Nanobody mutations against an Enterococcus DUF2187 protein

The target is a DUF2187 domain-containing protein from Enterococcus: MNYETIQLGQAYECQPVGLKKRITGEVIKKLDRCVVVNVERYDYIDHDEIQERCGKVVVRYEEIYGKALVSCFFS

The starting binder is a nanobody, numbered sequentially rather than by an antibody scheme: EVQLVESGGGLVQPGGSLTLSCAASGFTYNFGPMAWYRQAPGKKRELVAGIKLFGGTRYADSVKGRFTISRDNAKNSVYLQMNSLRAEDTAVYYCAARSYHYSDSDDRVYWGQGTLVTVSS

Predicted complex (target, then binder):
């Protein structure tokens, strides 16, 4: 995806820099070439790294694949 | 087996405060999203507040500015600070949680048994 299509506060499926598996998470900041994502769901293989980063990961725009299909748990 | 146990409910006067706690057990790693729901007699269960694993929060409009959700990931626990309580806040309050695991096939939500909050003069 690209800068113009990404919405702050929206959850996306993406591949963060330095992680092994895709995650879903909410875009909390848009930068020139990347976004900061607050992780919502992830594979356990990345557990320790995500904990070390306090759930904040960097994702390049080309590694954002689409809006996340999330549970209506909060609705 | 996963178990959620709420505590902190009780009788309080209007304008008072209570703190609800929910402790989780039976998991080897943290829940993802956690939330408080409530259900008053004759009404549908409604979301009060939700919190994501790493800090994002959401509140029902009726409680914004009065209630605060927080969590302690080391204890697998979630809390609801309720201030400026009103009669309409009277309900059974339920803790709920879902696994953080990235899988479309695991959409299970875990519910607690509930704790009664009564706001009355």
């Amino acid at each position: 995806m690209n800068y113009e299509t990404i919405q702050l506060g929206q959850a996306y499926e993406c591949q963060p820099v330095g992680l092994k598996k895709r995650i879903t998470g909410e875009v909390i900041k848009k930068l020139d070439r990347c976004v900061v994502v607050n992780v919502e769901r992830y594979d356990y293989i990345d557990h320790d790294e995500i904990q070390e980063r306090c759930g904040k990961v960097v994702v390049r725009y080309e590694e954002i694949y689409g809006k996340a299909l999330v549970s209506c748990f909060f609705s | 087996e996963v178990q959620l146990v709420e505590s902190g409910g009780g009788l309080v006067q209007p304008g008072g405060s209570l703190t609800l706690s929910c402790a989780a057990s039976g998991f080897t790693y943290n829940f993802g999203p956690m939330a408080w729901y409530r259900q008053a007699p004759g009404k549908k269960r409604e979301l009060v507040a939700g919190i994501k694993l790493f800090g994002g929060t959401r509140y029902a409009d009726s409680v914004k500015g009065r209630f605060t959700i927080s969590r302690d990931n080391a204890k697998n626990s979630v809390y609801l600070q309720m201030n400026s309580l009103r009669a309409e806040d009277t309900a059974v309050y339920y803790c709920a949680a879902r696994s953080y695991h990235y899988s479309d096939s695991d959409d299970r939500v875990y519910w607690g048994q509930g704790t009664l909050v009564t706001v009355s003069s």

All structures and outcomes described here are computed predictions, not measurements, and real binding may differ.

1. Does Y100L give the binder better affinity than the starting design has? Yes, predicted affinity improves, and this mutant becomes the working design. In the binder's CDR3 loop, Tyr100 lies against target Tyr42 and Tyr44 and forms a backbone hydrogen bond with Tyr42. Leucine gives up only the Tyr44 contact, while binder Arg98 now meets target Phe73 and binder His101 meets target Asp43. The smaller hydrophobic side chain may let the loop settle more closely.

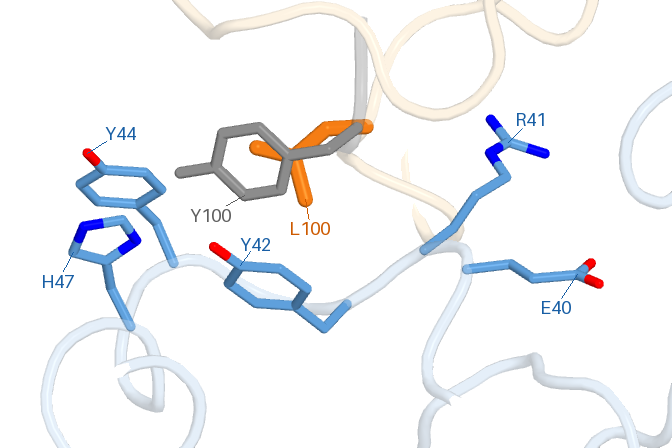
Y100L, with the old side chain in gray, the new one in orange, and target residues including Arg41, Tyr42 and Tyr44 in blue. Each close-up shows one of several predicted models, with close polar atoms joined by dashes; the text goes by what most predictions agree on, which may be fewer bonds.

2. Would K52T help or hurt the interaction with the target? It is predicted to hurt, so the working design stays as it is. Lys52 in CDR2 forms salt bridges with target Glu26 and Glu40, whereas the short, neutral threonine touches only target Phe73. Binder Ala35 and Tyr37 also lose their packing against Phe73, and binder Leu47 leaves target Phe74. A new contact between binder Arg58 and Phe73 apparently cannot offset these losses.

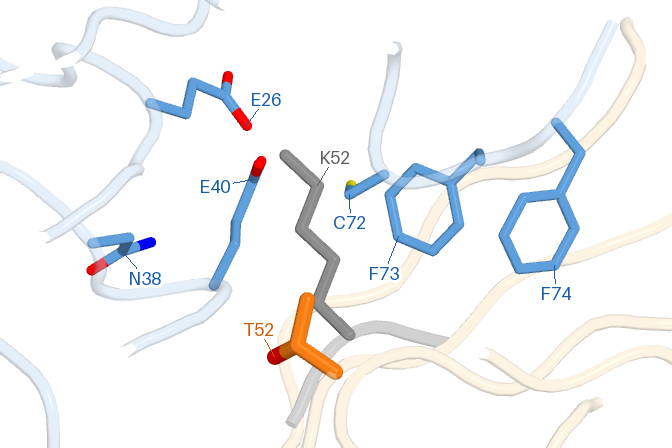
K52T near target Glu26, Glu40, Phe73 and Phe74.

3. How does A97Q alter the interaction between binder and target? The modelled interaction is diminished, and the mutation is dropped. Ala97, at the start of CDR3, only grazes target Phe73. With glutamine there, the binder cannot be placed reliably on the target, so no new contacts explain the result. The base of the loop may lack room for a longer polar side chain.

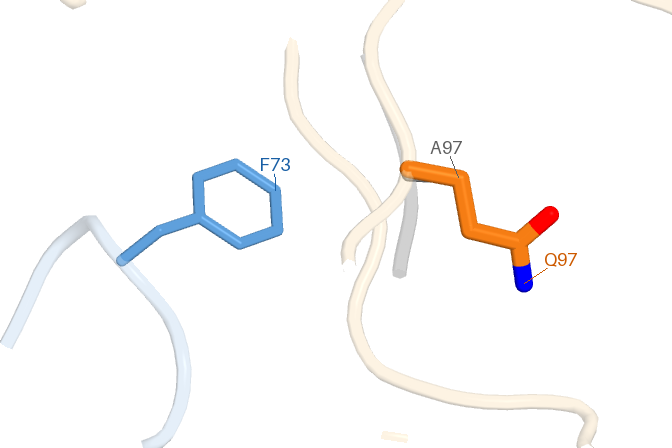
A97Q laid onto the earlier design's pose, beside target Phe73.

4. Does Y29V/R98M improve on the affinity of the working design? No, predicted affinity is poorer, and the pair is set aside. Tyr29 in CDR1 rests on target Tyr44, while Arg98 in CDR3 lies against target Arg41, Val70 and Phe73. The mutant has no dependable bound structure, and this comparison alone cannot say which mutation is responsible.

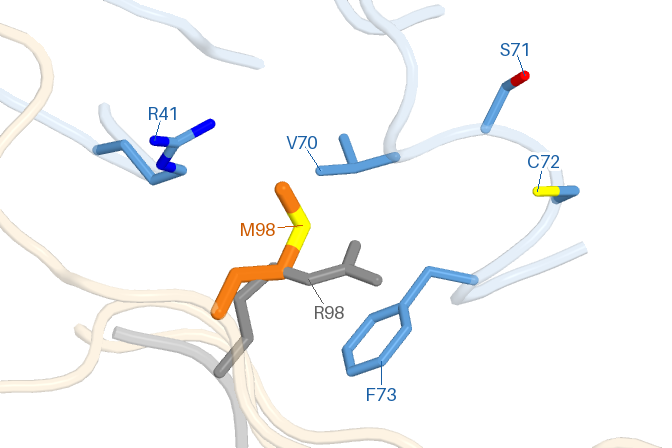
The R98M mutation of this pair, with target Arg41, Val70 and Phe73.

5. Would L53N help or hurt binding? It is expected to hurt, so Leu53 stays. This CDR2 leucine only brushes target Glu40 and Tyr42, and asparagine retains just the faint contact with Tyr42. So small a difference in contacts does not explain the decline.

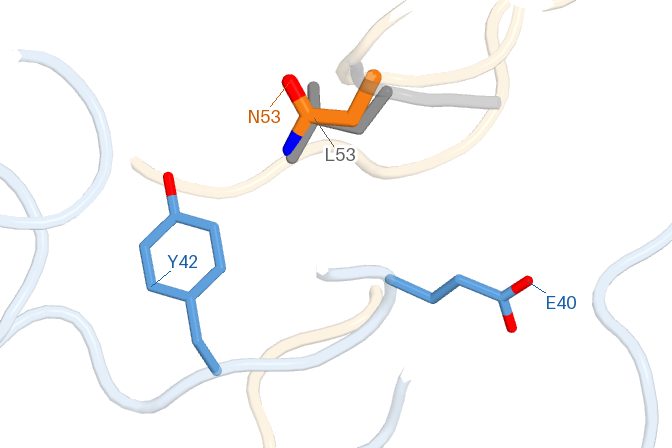
L53N beside target Glu40 and Tyr42.

6. How does R98M alone alter the interaction? The predicted interaction is greatly enhanced, and R98M joins Y100L in the working design. Binder Arg98 holds its positive charge close to that of target Arg41. Methionine still fits against target Arg41 and Val70 and trades target Phe73 for Phe74, although binder Tyr37 stops packing against Phe73. The likely benefit is relief of charge repulsion by a side chain that remains long and flexible. This also suggests that Y29V, alone or in combination, caused the decline in mutant 4.

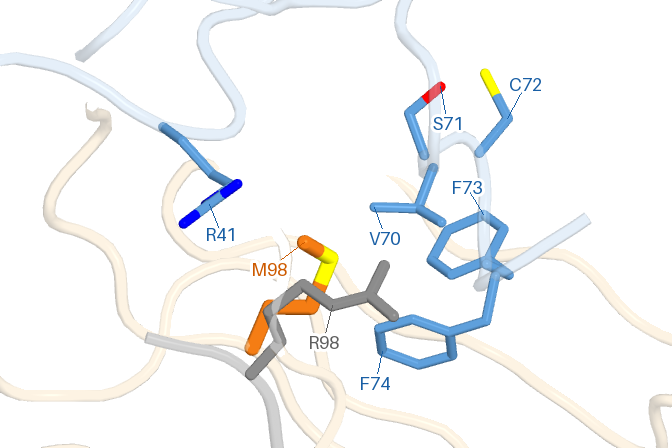
R98M among target Arg41, Val70, Phe73 and Phe74.

7. Does A35E/G55H give better affinity than the working design has? No, computed affinity is poorer, and neither mutation is kept. Ala35 in CDR1 touches target Phe74, and glutamate instead lies against target Phe73. In CDR2, Gly55 makes a backbone hydrogen bond to target Asn38, which histidine hardly reaches. Binder Pro33 also loses Phe74, and binder Phe54 loses its backbone bond to target Lys56. A charge against an aromatic ring and the lost bonds are plausible costs, but their effects cannot be separated.

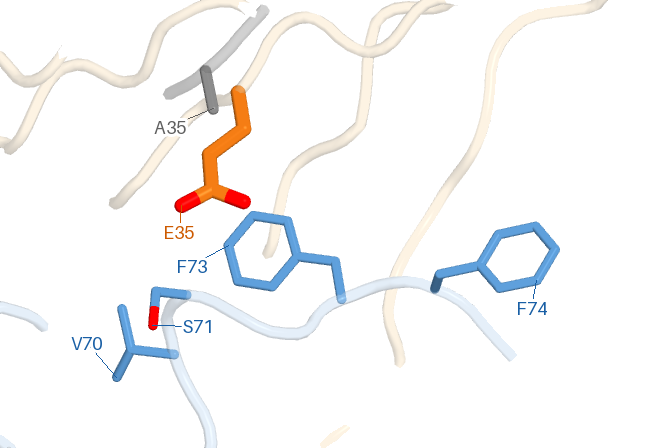
A35E with target Val70, Ser71, Phe73 and Phe74.

8. Would I51L/S99W help or hurt the interaction? The prediction is that it hurts, and the working design is unchanged. Position 51 in CDR2 swaps a glancing contact with target Phe73 for one with Phe74. In CDR3, Trp99 makes the same backbone hydrogen bond to target Arg41 as serine, and its ring adds no packing. Binder Lys52 loses its salt bridge to target Glu40, and the backbone bond of binder Phe54 moves from target Lys56 to Asn38. The harm may be indirect and could come from either mutation.

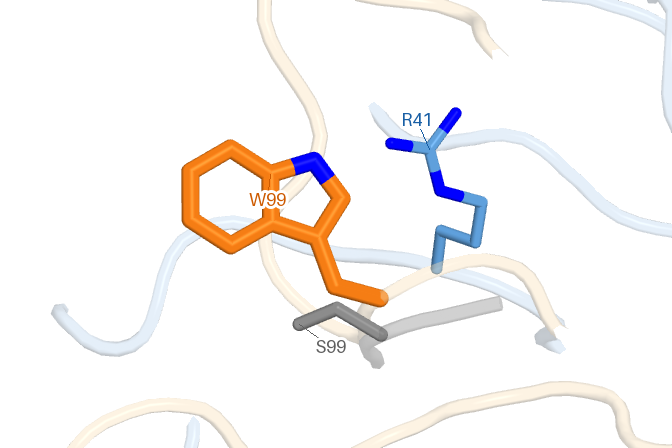
S99W beside target Arg41.

9. How does F31P/K52T alter the interaction? The modelled interaction is enhanced, and both mutations enter the working design. Neither phenylalanine nor proline at CDR1 position 31 makes lasting contact with the target. Thr52 gives up lysine's salt bridges to target Glu26 and Glu40 but stays against Glu40 and Phe73, and binder Phe54 loses its backbone bond to target Lys56. These contacts do not explain the gain. Since K52T alone was unfavorable in mutant 2, Pro31 may be reshaping its loop, or threonine may fit better now that Met98 is present.

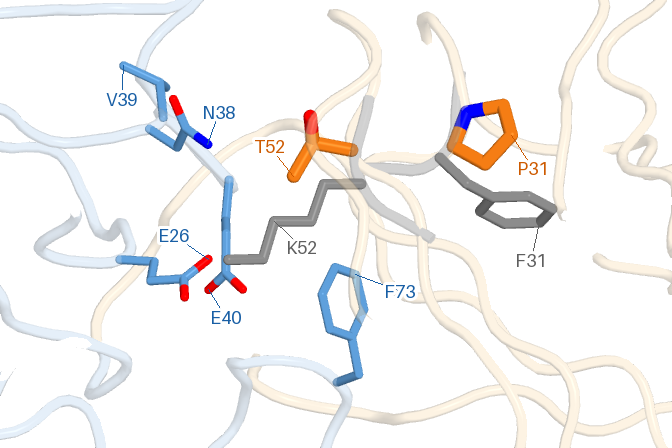
F31P/K52T with target Glu26, Asn38, Glu40 and Phe73.

10. Does S105D raise affinity above that of the working design? No, predicted affinity is about equal, and Ser105 is retained. Neither serine nor aspartate at this CDR3 position engages the target consistently, which is probably why the added charge matters so little.

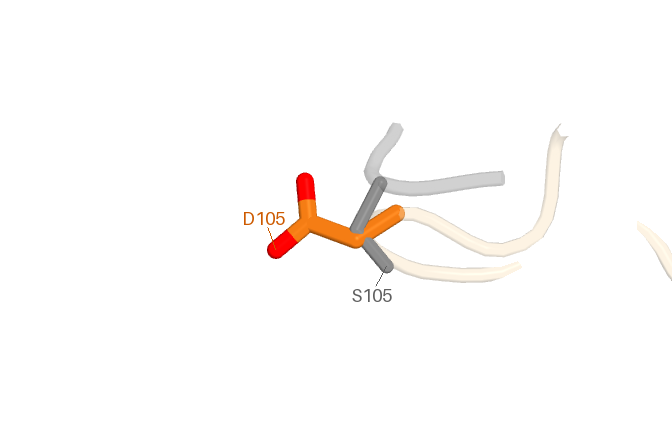
S105D, with no target residue near enough to be drawn.

11. Would P33Q help or hurt binding? It is predicted to hurt badly, so Pro33 stays. This CDR1 proline sits against target Arg41 and Phe73. Glutamine keeps those contacts and adds hydrogen bonds to target Glu40 and Ser71. However, the hydrogen bond from binder Tyr37 shifts from the backbone of target Phe73 to that of Cys72, binder Ala35 loses target Phe74, and binder Tyr102 loses target Ile23. The longer side chain seems to displace the target's aromatic tail, at a cost its new bonds do not repay.

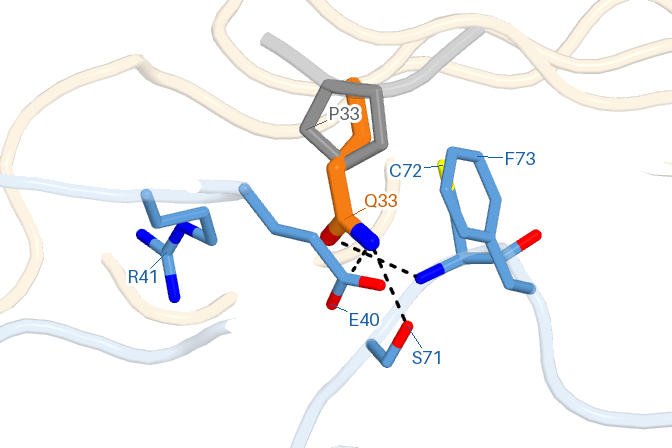
P33Q among target Glu40, Arg41, Ser71, Cys72 and Phe73.

12. How does A35P/L100D change the interaction? The computed interaction is sharply diminished, and the pair is discarded. Binder Ala35 contacts target Phe73 and Phe74, whereas proline meets Cys72 and Phe73. Binder Leu100, which in the working design now reaches both target Tyr42 and Tyr44, becomes an aspartate that gains a hydrogen bond to Tyr42 but loses Tyr44. Binder Phe54 and Tyr102 also lose some packing. Proline may distort its strand, and aspartate may suit the aromatic surface poorly, but neither is tested alone.

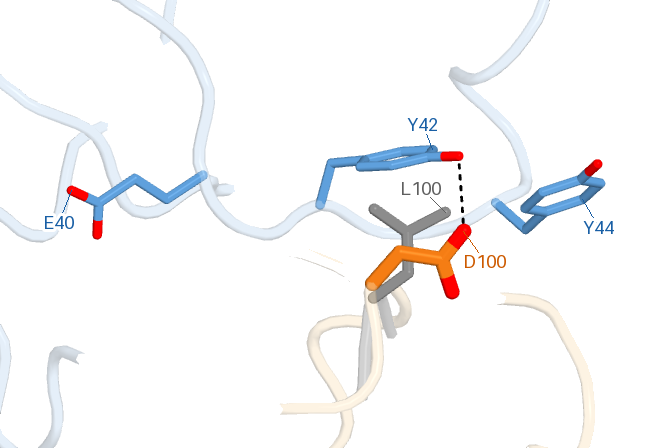
L100D with target Glu40, Tyr42 and Tyr44.

13. Does Y102W give the binder better affinity than the working design has? No, modelled affinity is poorer, and Tyr102 remains. This CDR3 tyrosine hydrogen-bonds to target Glu13 and nestles among target Arg22, Ile23, Thr24, Arg41 and Tyr42. Tryptophan preserves the backbone pairing with Tyr42 and reaches target Asp43, but loses Glu13, Arg22 and Arg41. The site appears to suit both the shape of tyrosine and its hydroxyl group.

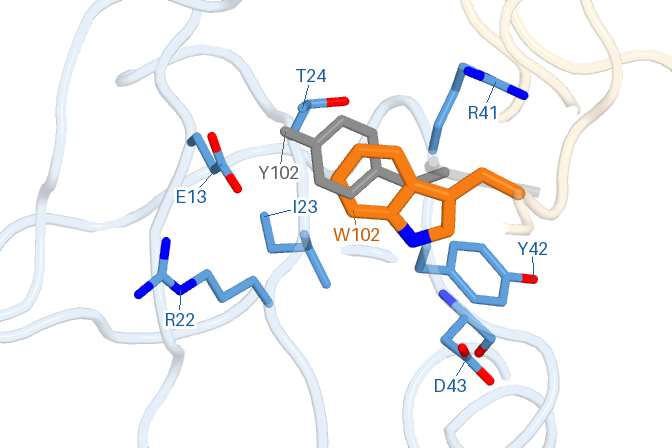
Y102W with target Glu13, Arg22, Ile23, Thr24, Arg41, Tyr42 and Asp43.

14. Would M98W help or hurt the interaction? It is expected to hurt, and Met98 is kept. Methionine fits against target Arg41, Val70 and Phe74, while tryptophan touches only target Cys72. Binder Ala35 also loses Phe74, and binder Tyr37 loses its hydrogen bond to the backbone of target Phe73. Being uncharged is evidently not enough here, and the broad, rigid ring is probably too bulky.

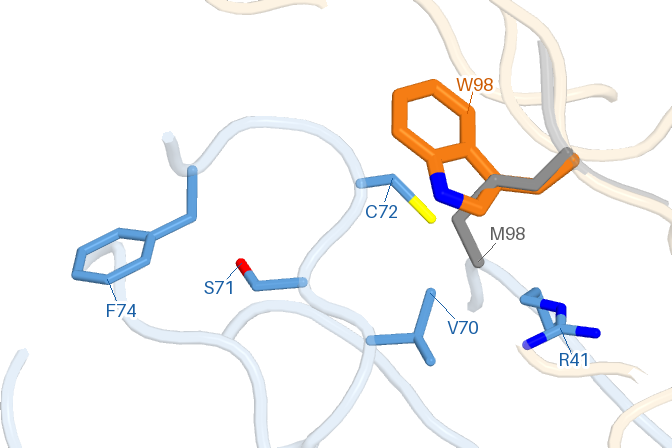
M98W among target Arg41, Val70, Cys72 and Phe74.

15. How does G50A/Y102V alter the interaction? The predicted interaction is greatly diminished, and neither mutation is carried forward. Gly50 in CDR2 skims target Phe73, while alanine makes no persistent contact. Binder Val102 still meets target Arg41 and Tyr42 and keeps the backbone pairing, but loses the hydrogen bond to target Glu13 and the packing from Arg22 to Thr24. Together with mutant 13, this points to the loss of tyrosine as a cost, though G50A may contribute.

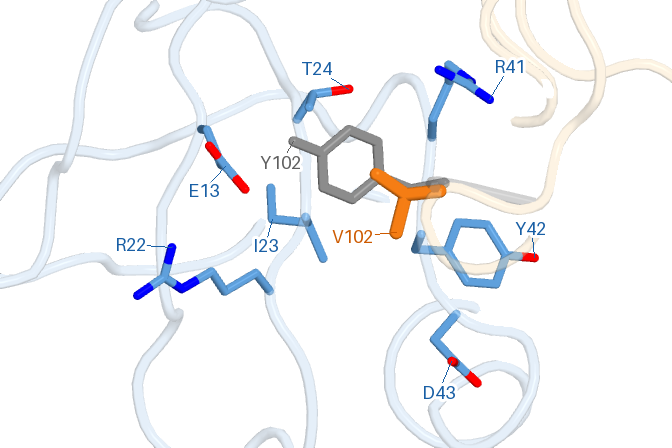
Y102V with target Glu13, Arg22, Ile23, Thr24, Arg41 and Tyr42.

16. Does T52W/R58Y improve affinity over the working design? No, predicted affinity is far poorer, and both CDR2 mutations are dropped. Binder Thr52 and Arg58 each lean on target Phe73. Trp52 stays against target Glu40 and hydrogen-bonds to target Glu26, but exchanges Phe73 for Cys72, and Tyr58 finds no stable partner. Weaker support for Phe73 is a plausible cause, with the share of each mutation unknown.

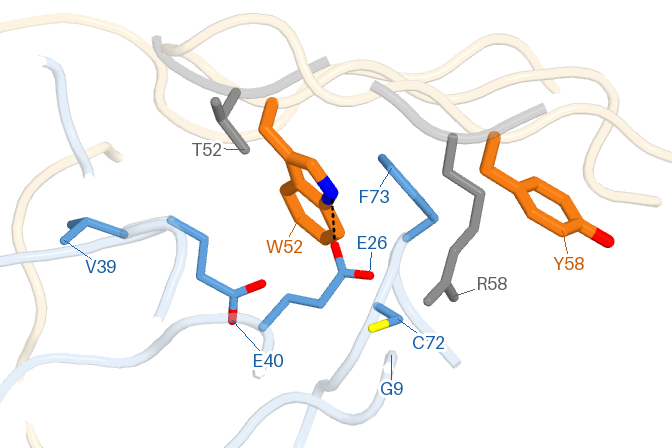
T52W/R58Y with target Glu26, Glu40, Cys72 and Phe73.

The best design overall is mutant 9, which carries F31P/K52T/R98M/Y100L and is predicted to bind far better than the starting design: EVQLVESGGGLVQPGGSLTLSCAASGFTYNPGPMAWYRQAPGKKRELVAGITLFGGTRYADSVKGRFTISRDNAKNSVYLQMNSLRAEDTAVYYCAAMSLHYSDSDDRVYWGQGTLVTVSS

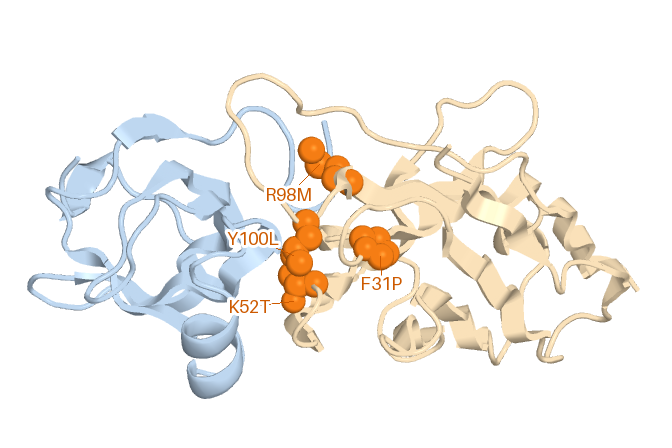
The whole final complex, with the target in pale blue, the binder in pale orange, and the side chains of F31P/K52T/R98M/Y100L as orange spheres.

What does this target want from a binder? The predictions favor a snug, largely nonpolar cradle for target Phe73 and Phe74. Compact binder residues Pro33, Ala35 and Ala96 line it, along with Leu47, Thr52, Arg58 and Val109, while binder Tyr37 hydrogen-bonds to the target backbone. At binder position 98, next to target Arg41, they favor flexible, neutral methionine over positive arginine or bulky tryptophan.

They also favor a CDR3 that pairs its backbone with target Tyr42, with hydrophobic leucine at position 100 and a tyrosine at 102 that reaches target Glu13. Aromatic binder residues complete the interface, with Tyr29 on target Tyr44 and Phe54 on target Ile50, Gln51, Cys54 and Gly55. Threonine at binder position 52 is favored only in the company of Pro31 and Met98.

The predictions argue against glutamine at binder positions 33 and 97, asparagine at 53, and replacing Tyr102. With less certainty, because the mutations came in pairs, they also disfavor shrinking Tyr29, glutamate or proline at 35, aspartate at 100, and large aromatics at 52 and 58. Throughout, added hydrogen bonds do not appear to make up for disturbed packing around the target's aromatic residues.